The target is adenine phosphoribosyltransferase from Enterobacteriaceae: MSTRFKPGDNVLVVDDLLATGGTIEATVKLIRRLGGKVTDAAFIINLFDLGGEQRLEKQGLPVIAWCVSGH

The starting design is a minibinder of 86 residues: MIFKIKLSPKEVKEFKKKNKTKKEVLEKLIEGKKDSEEGKKLLKKIAKLRENEKEVTKQILEYFKNKNRVVVFLDPKTGYIYIIKN

Modelled complex:
Amino acid sequence: MSTRFKPGDNVLVVDDLLATGGTIEATVKLIRRLGGKVTDAAFIINLFDLGGEQRLEKQGLPVIAWCVSGH
Amino acid sequence: MIFKIKLSPKEVKEFKKKNKTKKEVLEKLIEGKKDSEEGKKLLKKIAKLRENEKEVTKQILEYFKNKNRVVVFLDPKTGYIYIIKN
Repeated sequence: MSTRFKPGDNVLVVDDLLATGGTIEATVKLIRRLGGKVTDAAFIINLFDLGGEQRLEKQGLPVIAWCVSGH
Repeated sequence: MIFKIKLSPKEVKEFKKKNKTKKEVLEKLIEGKKDSEEGKKLLKKIAKLRENEKEVTKQILEYFKNKNRVVVFLDPKTGYIYIIKN
């Protein structure tokens, strides 16, 4: 595994779009396998009605978004 | 500092498919809502983001500098995970 992550590193995962949360969950799993501690996620667009934010919050992953639809 | 880690061919295929599905979901949502007040508000927000993409990117980067985060994003088009450290 890569040693690019160090103890104490807090990883923010960034993507353009949050829909159902499937893509970000897969990304987080990959980062964790690489030794990263994921603490939050940020998106340009959050399609709120599709439930991705709620899915991530259940996993303890706060979400930040610049555009939220369906609210 | 920017580091990158190469995705496996399986990971590239998986994430390309996921990105295509997300784009299709967004396009269908916009099409189904284009005549509603909710849809009109969403389209206006998206248009503003597209017109101000450089400023939005700057605000995102400034926010994360203030949080002392290691920023990670995955780009299946390039086949890499990018890791940005302060």

The site centres on a target strand running through V11, L12 and V14, with which the binder's second strand pairs through the backbones of V70 and V72. The binder's first helix lies against target T23, A26, T27 and L30 and reaches the acidic pair D15 and D16, while its second helix covers target A42, I45 and W66. All structures and changes in binding described here come from computational prediction, and none is measured experimentally. Each round mutates the current lead, the best design so far.

## Round 1: K22D

K22D, in the first helix, scores far below the starting design. The lysine forms salt bridges with target D15 and D16 and a hydrogen bond to the backbone of L17. Aspartate instead touches target A19 and hydrogen bonds to T20 and T23, which apparently cannot make up for reversing the charge beside an acidic pair.

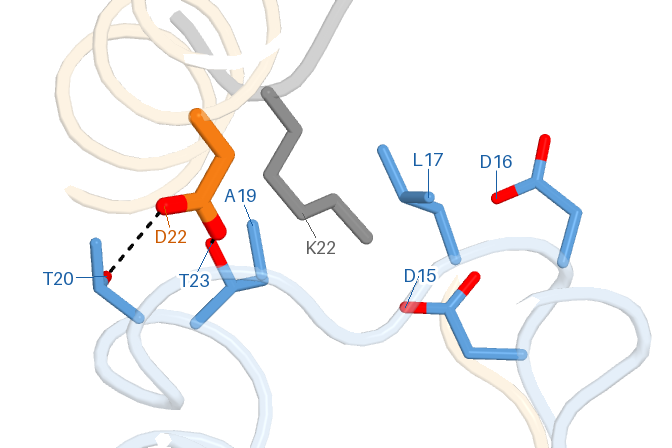
K22D near target D15, D16, L17, T20 and T23, with the old side chain gray, the new one orange and target residues blue. The close-ups each come from a single predicted structure, whose polar contacts are dashed; only those that persist from model to model count as bonds in the text.

## Round 2: L26F and V72I

Together, L26F and V72I are predicted to be strongly deleterious. Both larger residues keep their partners: target L17 and L47 for position 26 in the first helix, and target F5, V11 and I31 for position 72. Crowding is plausible, but the contacts do not show which mutation is responsible.

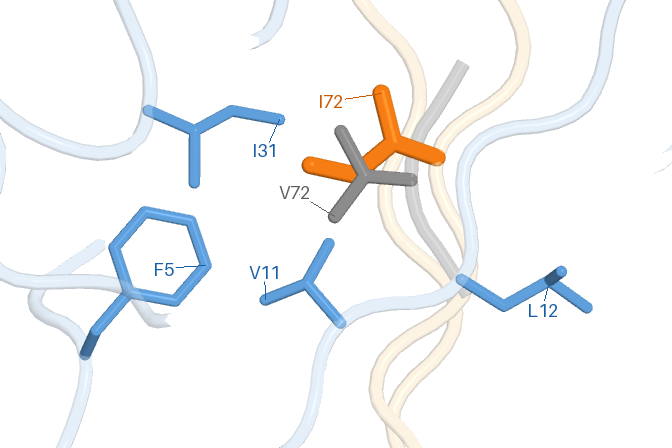
V72I among target F5, V11, L12 and I31.

## Round 3: K33L and K85E

The pair K33L and K85E scores far below the lead. K33, in the first helix, only grazes target D49, whereas K85, in the third strand, makes a salt bridge with target D9. Glutamate might repel D9, but the mutant cannot be placed reliably on the target, so the cause remains open.

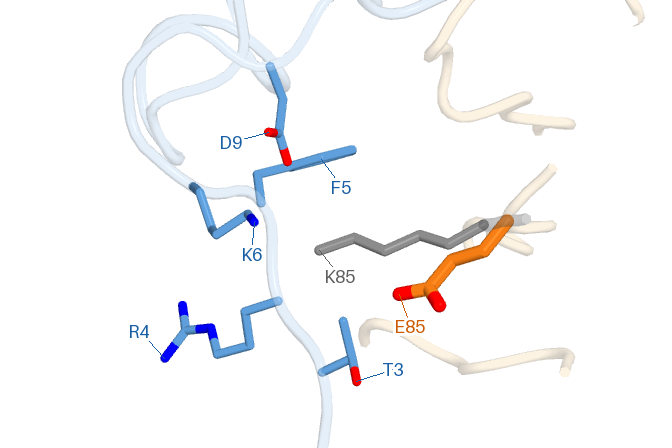
K85E near target R4, K6 and D9.

## Round 4: L42Y

L42Y is predicted to be neutral and is not kept. Either side chain at this second-helix position rests against target S69, suggesting that there is room for a ring but little to gain from one.

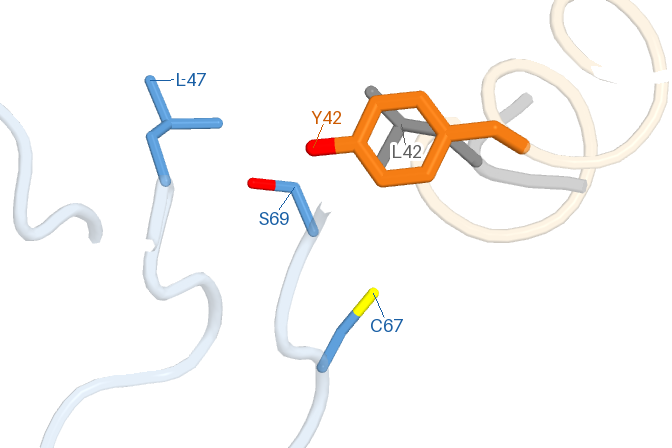
L42Y beside target L47, C67 and S69.

## Round 5: I46A and F64L

Combining I46A with F64L is predicted to be highly deleterious. In the lead's second helix, I46 contacts target I45, and F64 lies against target L12, A42 and W66. The mutant has no dependable modelled position. Both mutations remove hydrophobic bulk, a likely cost that cannot be apportioned between them.

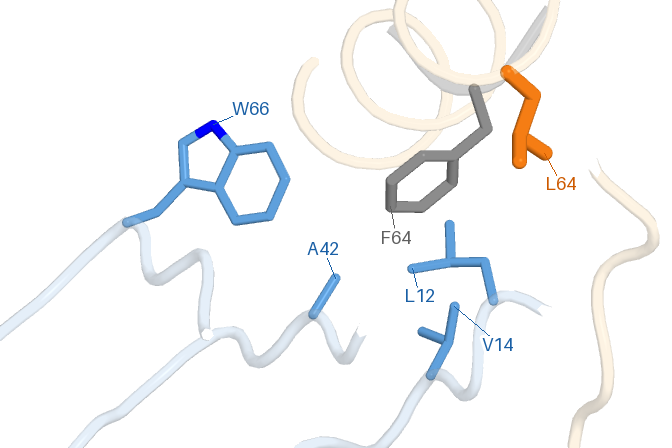
F64L with target L12, A42 and W66.

## Round 6: V71E

On its own, V71E scores far below the lead. This second-strand valine makes only light contact with target L12 and V14, yet with glutamate the prediction yields no convincing complex. Burying a charge against these nonpolar residues is probably costly.

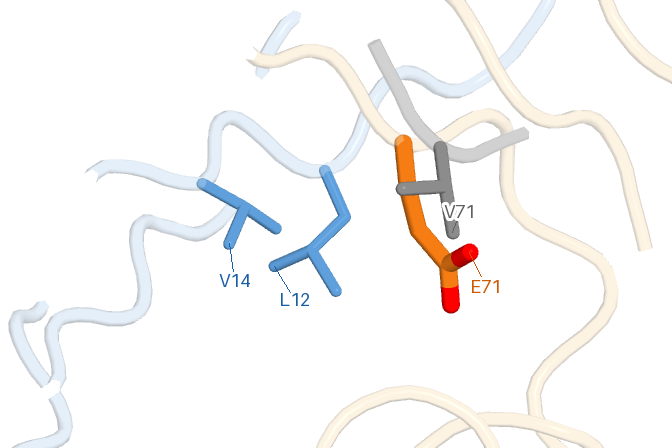
V71E next to target L12 and V14.

## Round 7: F73Y

F73Y scores about level with the lead, which stays unchanged. The second-strand ring trades contact with target V14 for contact with D15, and the added hydroxyl brings no evident advantage.

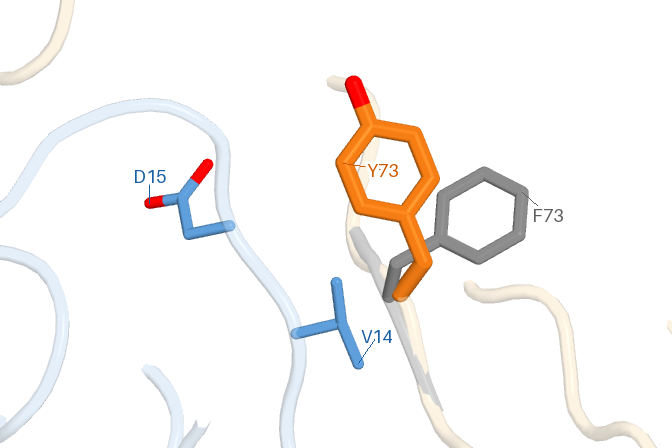
F73Y beside target V14 and D15.

## Round 8: K85Q

The prediction for K85Q is neutral, and the lysine stays. Glutamine preserves the hydrogen bond to the backbone of target R4 but gives up the salt bridge with D9. That bridge thus seems dispensable, so round 3 more likely reflects the introduced negative charge, K33L, or both.

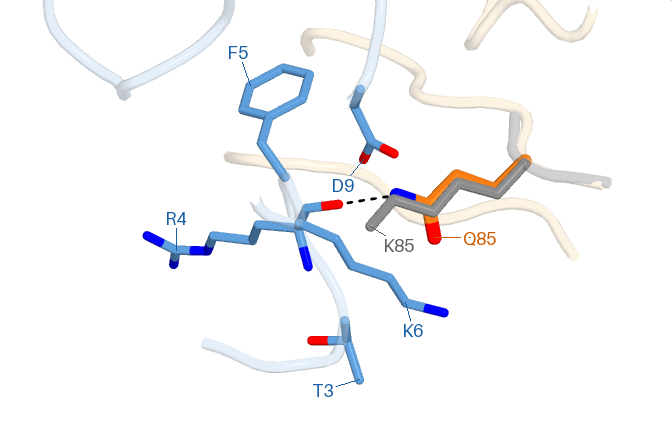
K85Q near target R4 and D9.

## Round 9: F64K and F73Y

With F64K and F73Y, the design scores below the lead. Lysine makes no lasting contact where F64 meets target L12, A42 and W66, and Y73 only brushes target V14 and D15. Since F73Y alone is neutral, the probable cause is exchanging a hydrophobic ring for a charged chain at position 64.

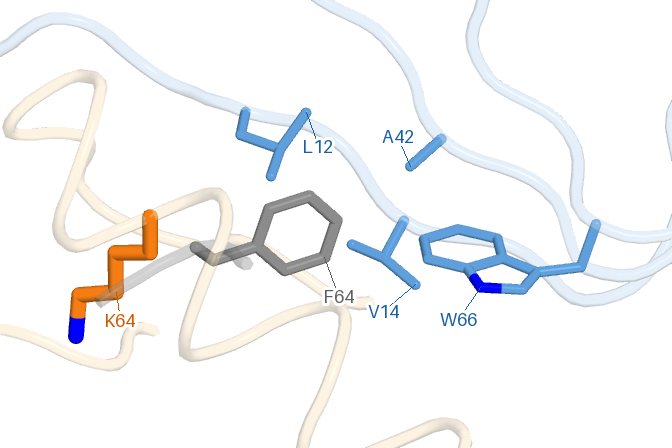
F64K with target L12, A42 and W66.

## Round 10: E11D

E11D, in the first helix, is predicted to be neutral and is set aside. The shorter acid leaves target L30 and forms a salt bridge with R33, changes that may offset each other.

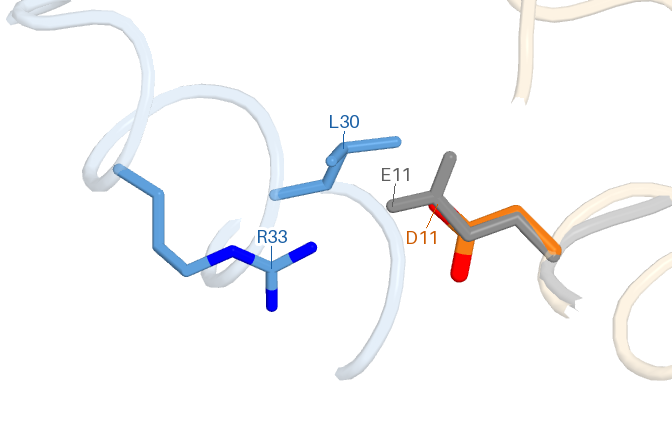
E11D near target L30 and R33.

## Round 11: L42M and V72A

The double mutation L42M and V72A scores far below the lead. Methionine still touches target S69. Alanine maintains the backbone hydrogen bonds to target L12 and V14 but loses the valine's packing against F5, V11 and I31. Underfilling this hydrophobic patch is a reasonable explanation, although V72A is not tested alone.

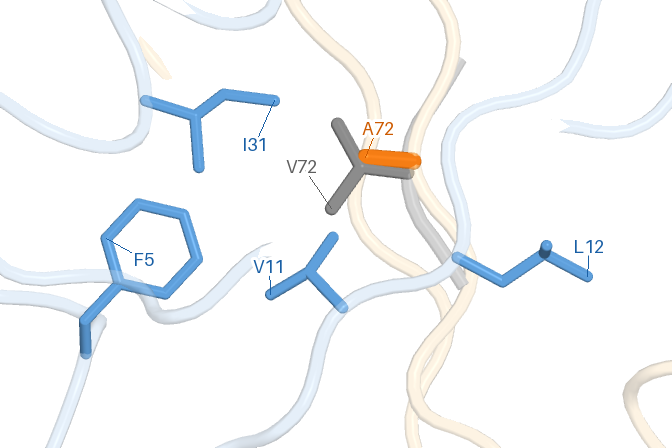
V72A among target F5, V11, L12 and I31.

## Round 12: E11K and Q59E

E11K with Q59E is predicted to be deleterious. Position 11 loses contact with target L30 and brings a positive charge close to R33, while position 59, in the second helix, skims target W66 in either form. Repulsion from R33 would fit, but Q59E may also contribute.

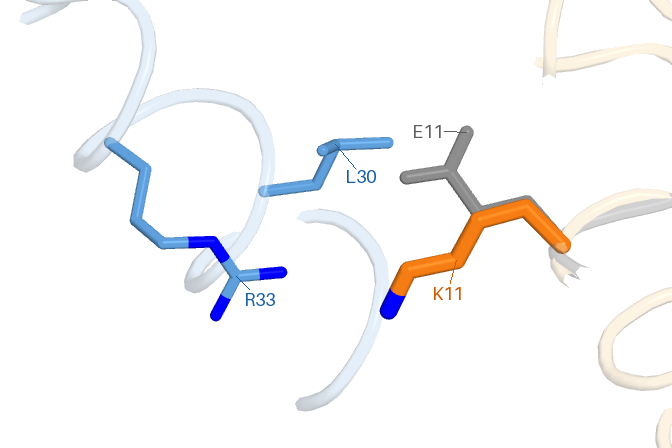
E11K near target L30 and R33.

## Round 13: I46V and I60F

Together, I46V and I60F score above the starting design, and both pass into the new lead. In the second helix, I60 reaches only target W66, whereas F60 spreads across V14, A42, F43, I44 and W66. The smaller V46 retains only slight contact with target I45. Fuller coverage of a hydrophobic surface by the ring may explain the gain, though neither mutation is isolated.

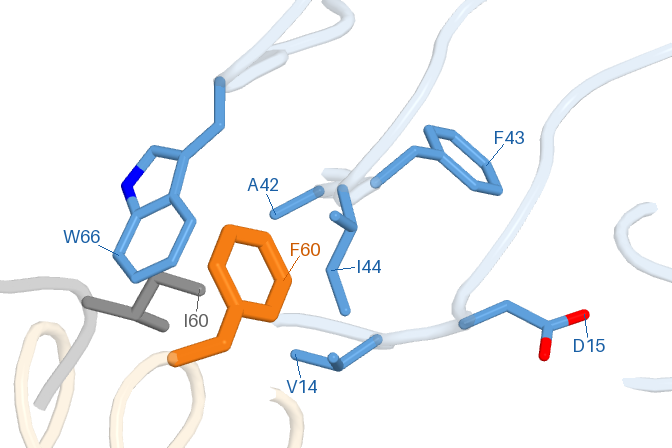
I60F with target V14, A42, F43, I44 and W66.

## Round 14: N68F

N68F is predicted to be beneficial and is carried forward. The asparagine, in the loop before the second strand, has no stable partner, but phenylalanine lies against target L12, D40 and I64. Neighbouring binder R69 loses its contacts with target N10 and L12 and its salt bridge with D40, so the new packing appears to outweigh them.

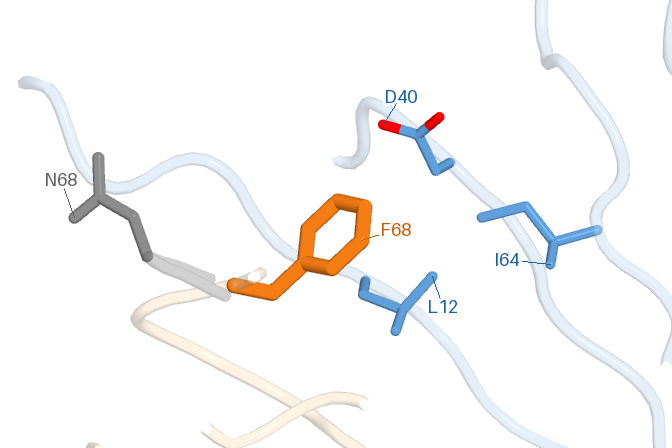
N68F beside target L12, D40 and I64.

## Round 15: E11M

E11M scores far below the current lead. Methionine touches target L30 just as glutamate does, while binder L74 loses contact with target T27. The contacts do not readily explain so large a drop, but a preference for negative charge near target R33 would fit all the variants tried here.

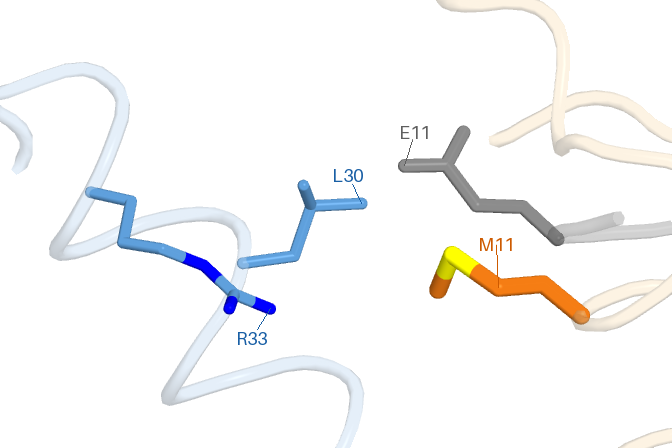
E11M near target L30 and R33.

## Round 16: L29Y

The L29Y variant scores above the current lead and replaces it. Leucine, in the first helix, contacts only target L47. Tyrosine keeps that contact, extends to target D49 and L50, and hydrogen bonds to D49. A ring with a polar tip seems well suited to this mixed hydrophobic and acidic surface.

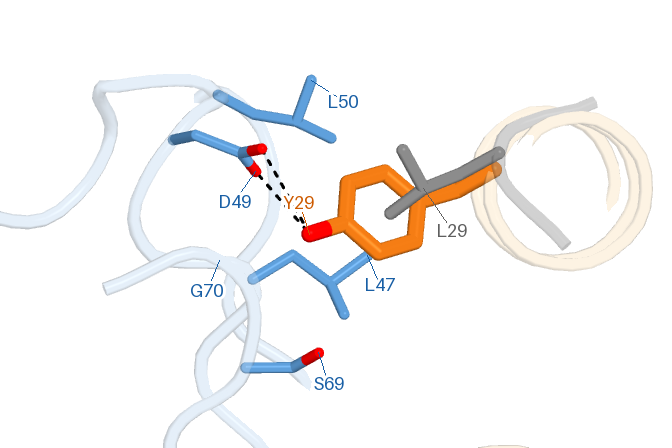
L29Y with target L47, D49 and L50.

## Round 17: L7F and F15L

Pairing L7F with F15L is predicted to be strongly deleterious. F7, in a loop, settles against target L30 and L34, where leucine scarcely reaches L30. In the first helix, however, L15 only grazes target A26 and T27, which F15 covers. The cost could come from the ring removed, the ring added, or both.

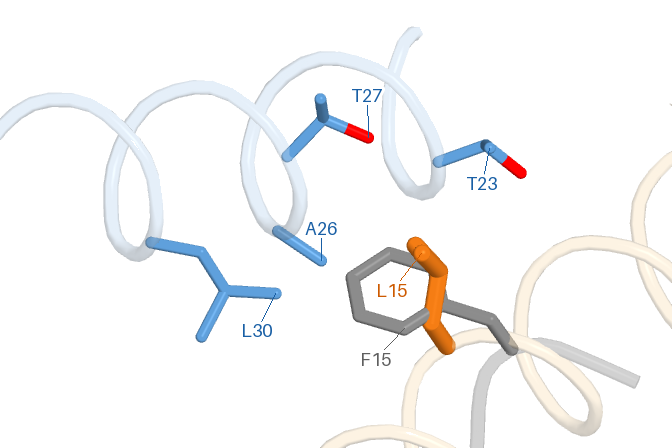
F15L against target T23, A26, T27 and L30.

## Round 18: K45R

K45R scores about the same as the current lead and is not adopted. Arginine in the second helix keeps the lysine's contact with target C67 and adds I45, showing that an extra contact need not improve predicted binding.

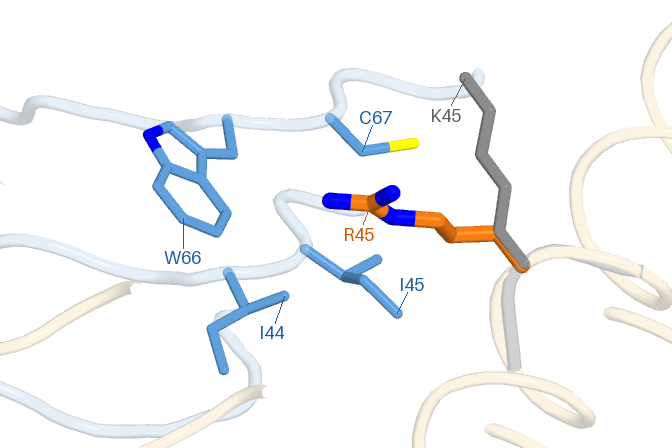
K45R near target I45 and C67.

## Round 19: F73Y

Made on the current lead, F73Y is again predicted to be neutral, and phenylalanine stays. This time both rings rest on target V14, and the hydroxyl gains no target partner.

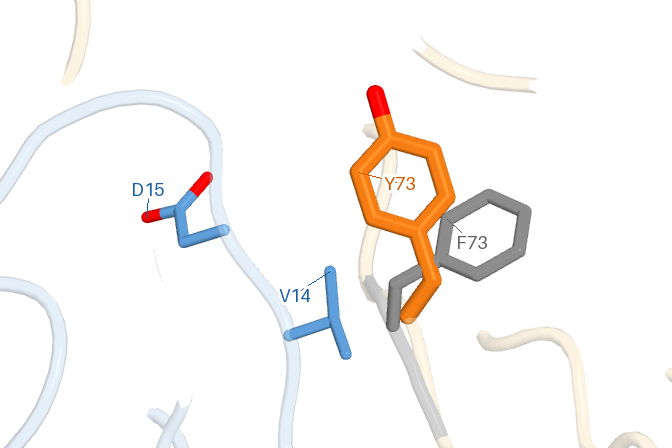
F73Y beside target V14 and D15.

## What the target asks of a binder

The best design carries L29Y, I46V, I60F and N68F, scores far above the start, and has a confidently predicted interface.

Its sequence is: MIFKIKLSPKEVKEFKKKNKTKKEVLEKYIEGKKDSEEGKKLLKKVAKLRENEKEVTKQFLEYFKNKFRVVVFLDPKTGYIYIIKN

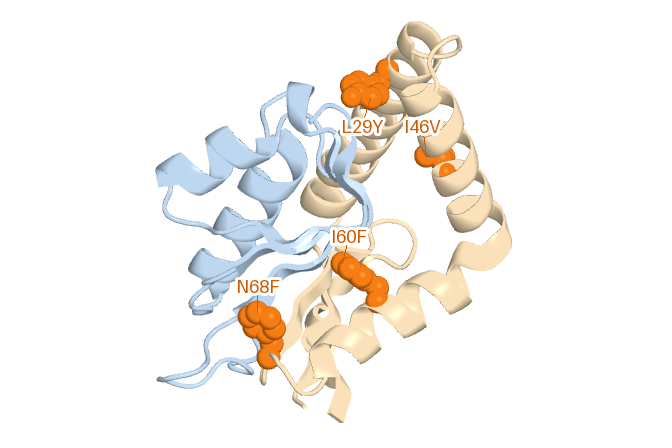
The final complex, with the target pale blue, the binder pale orange and side chains that differ from the start as orange spheres.

The predictions favor a binder strand paired with target L12 and V14, with a nonpolar residue at binder position 71 and valine at 72. Designs with either a larger or a smaller residue at 72 score far lower, though each carries a second mutation. Around this strand, the best-scoring design places aromatic side chains at 60, 64 and 68, over the target surface formed by L12, V14, A42, I64 and W66.

Along the first helix, the predictions favor lysine at 22 facing target D15 and D16, tyrosine at 29 reaching target D49, an acid at 11 near target R33, and possibly phenylalanine at 15. Binder positions 42, 45, 73 and 85 tolerate some substitution without gain. The changes to avoid are those that reverse the charge at 22, remove the acid at 11, or put a charge at 64 or 71, against the target's hydrophobic strands.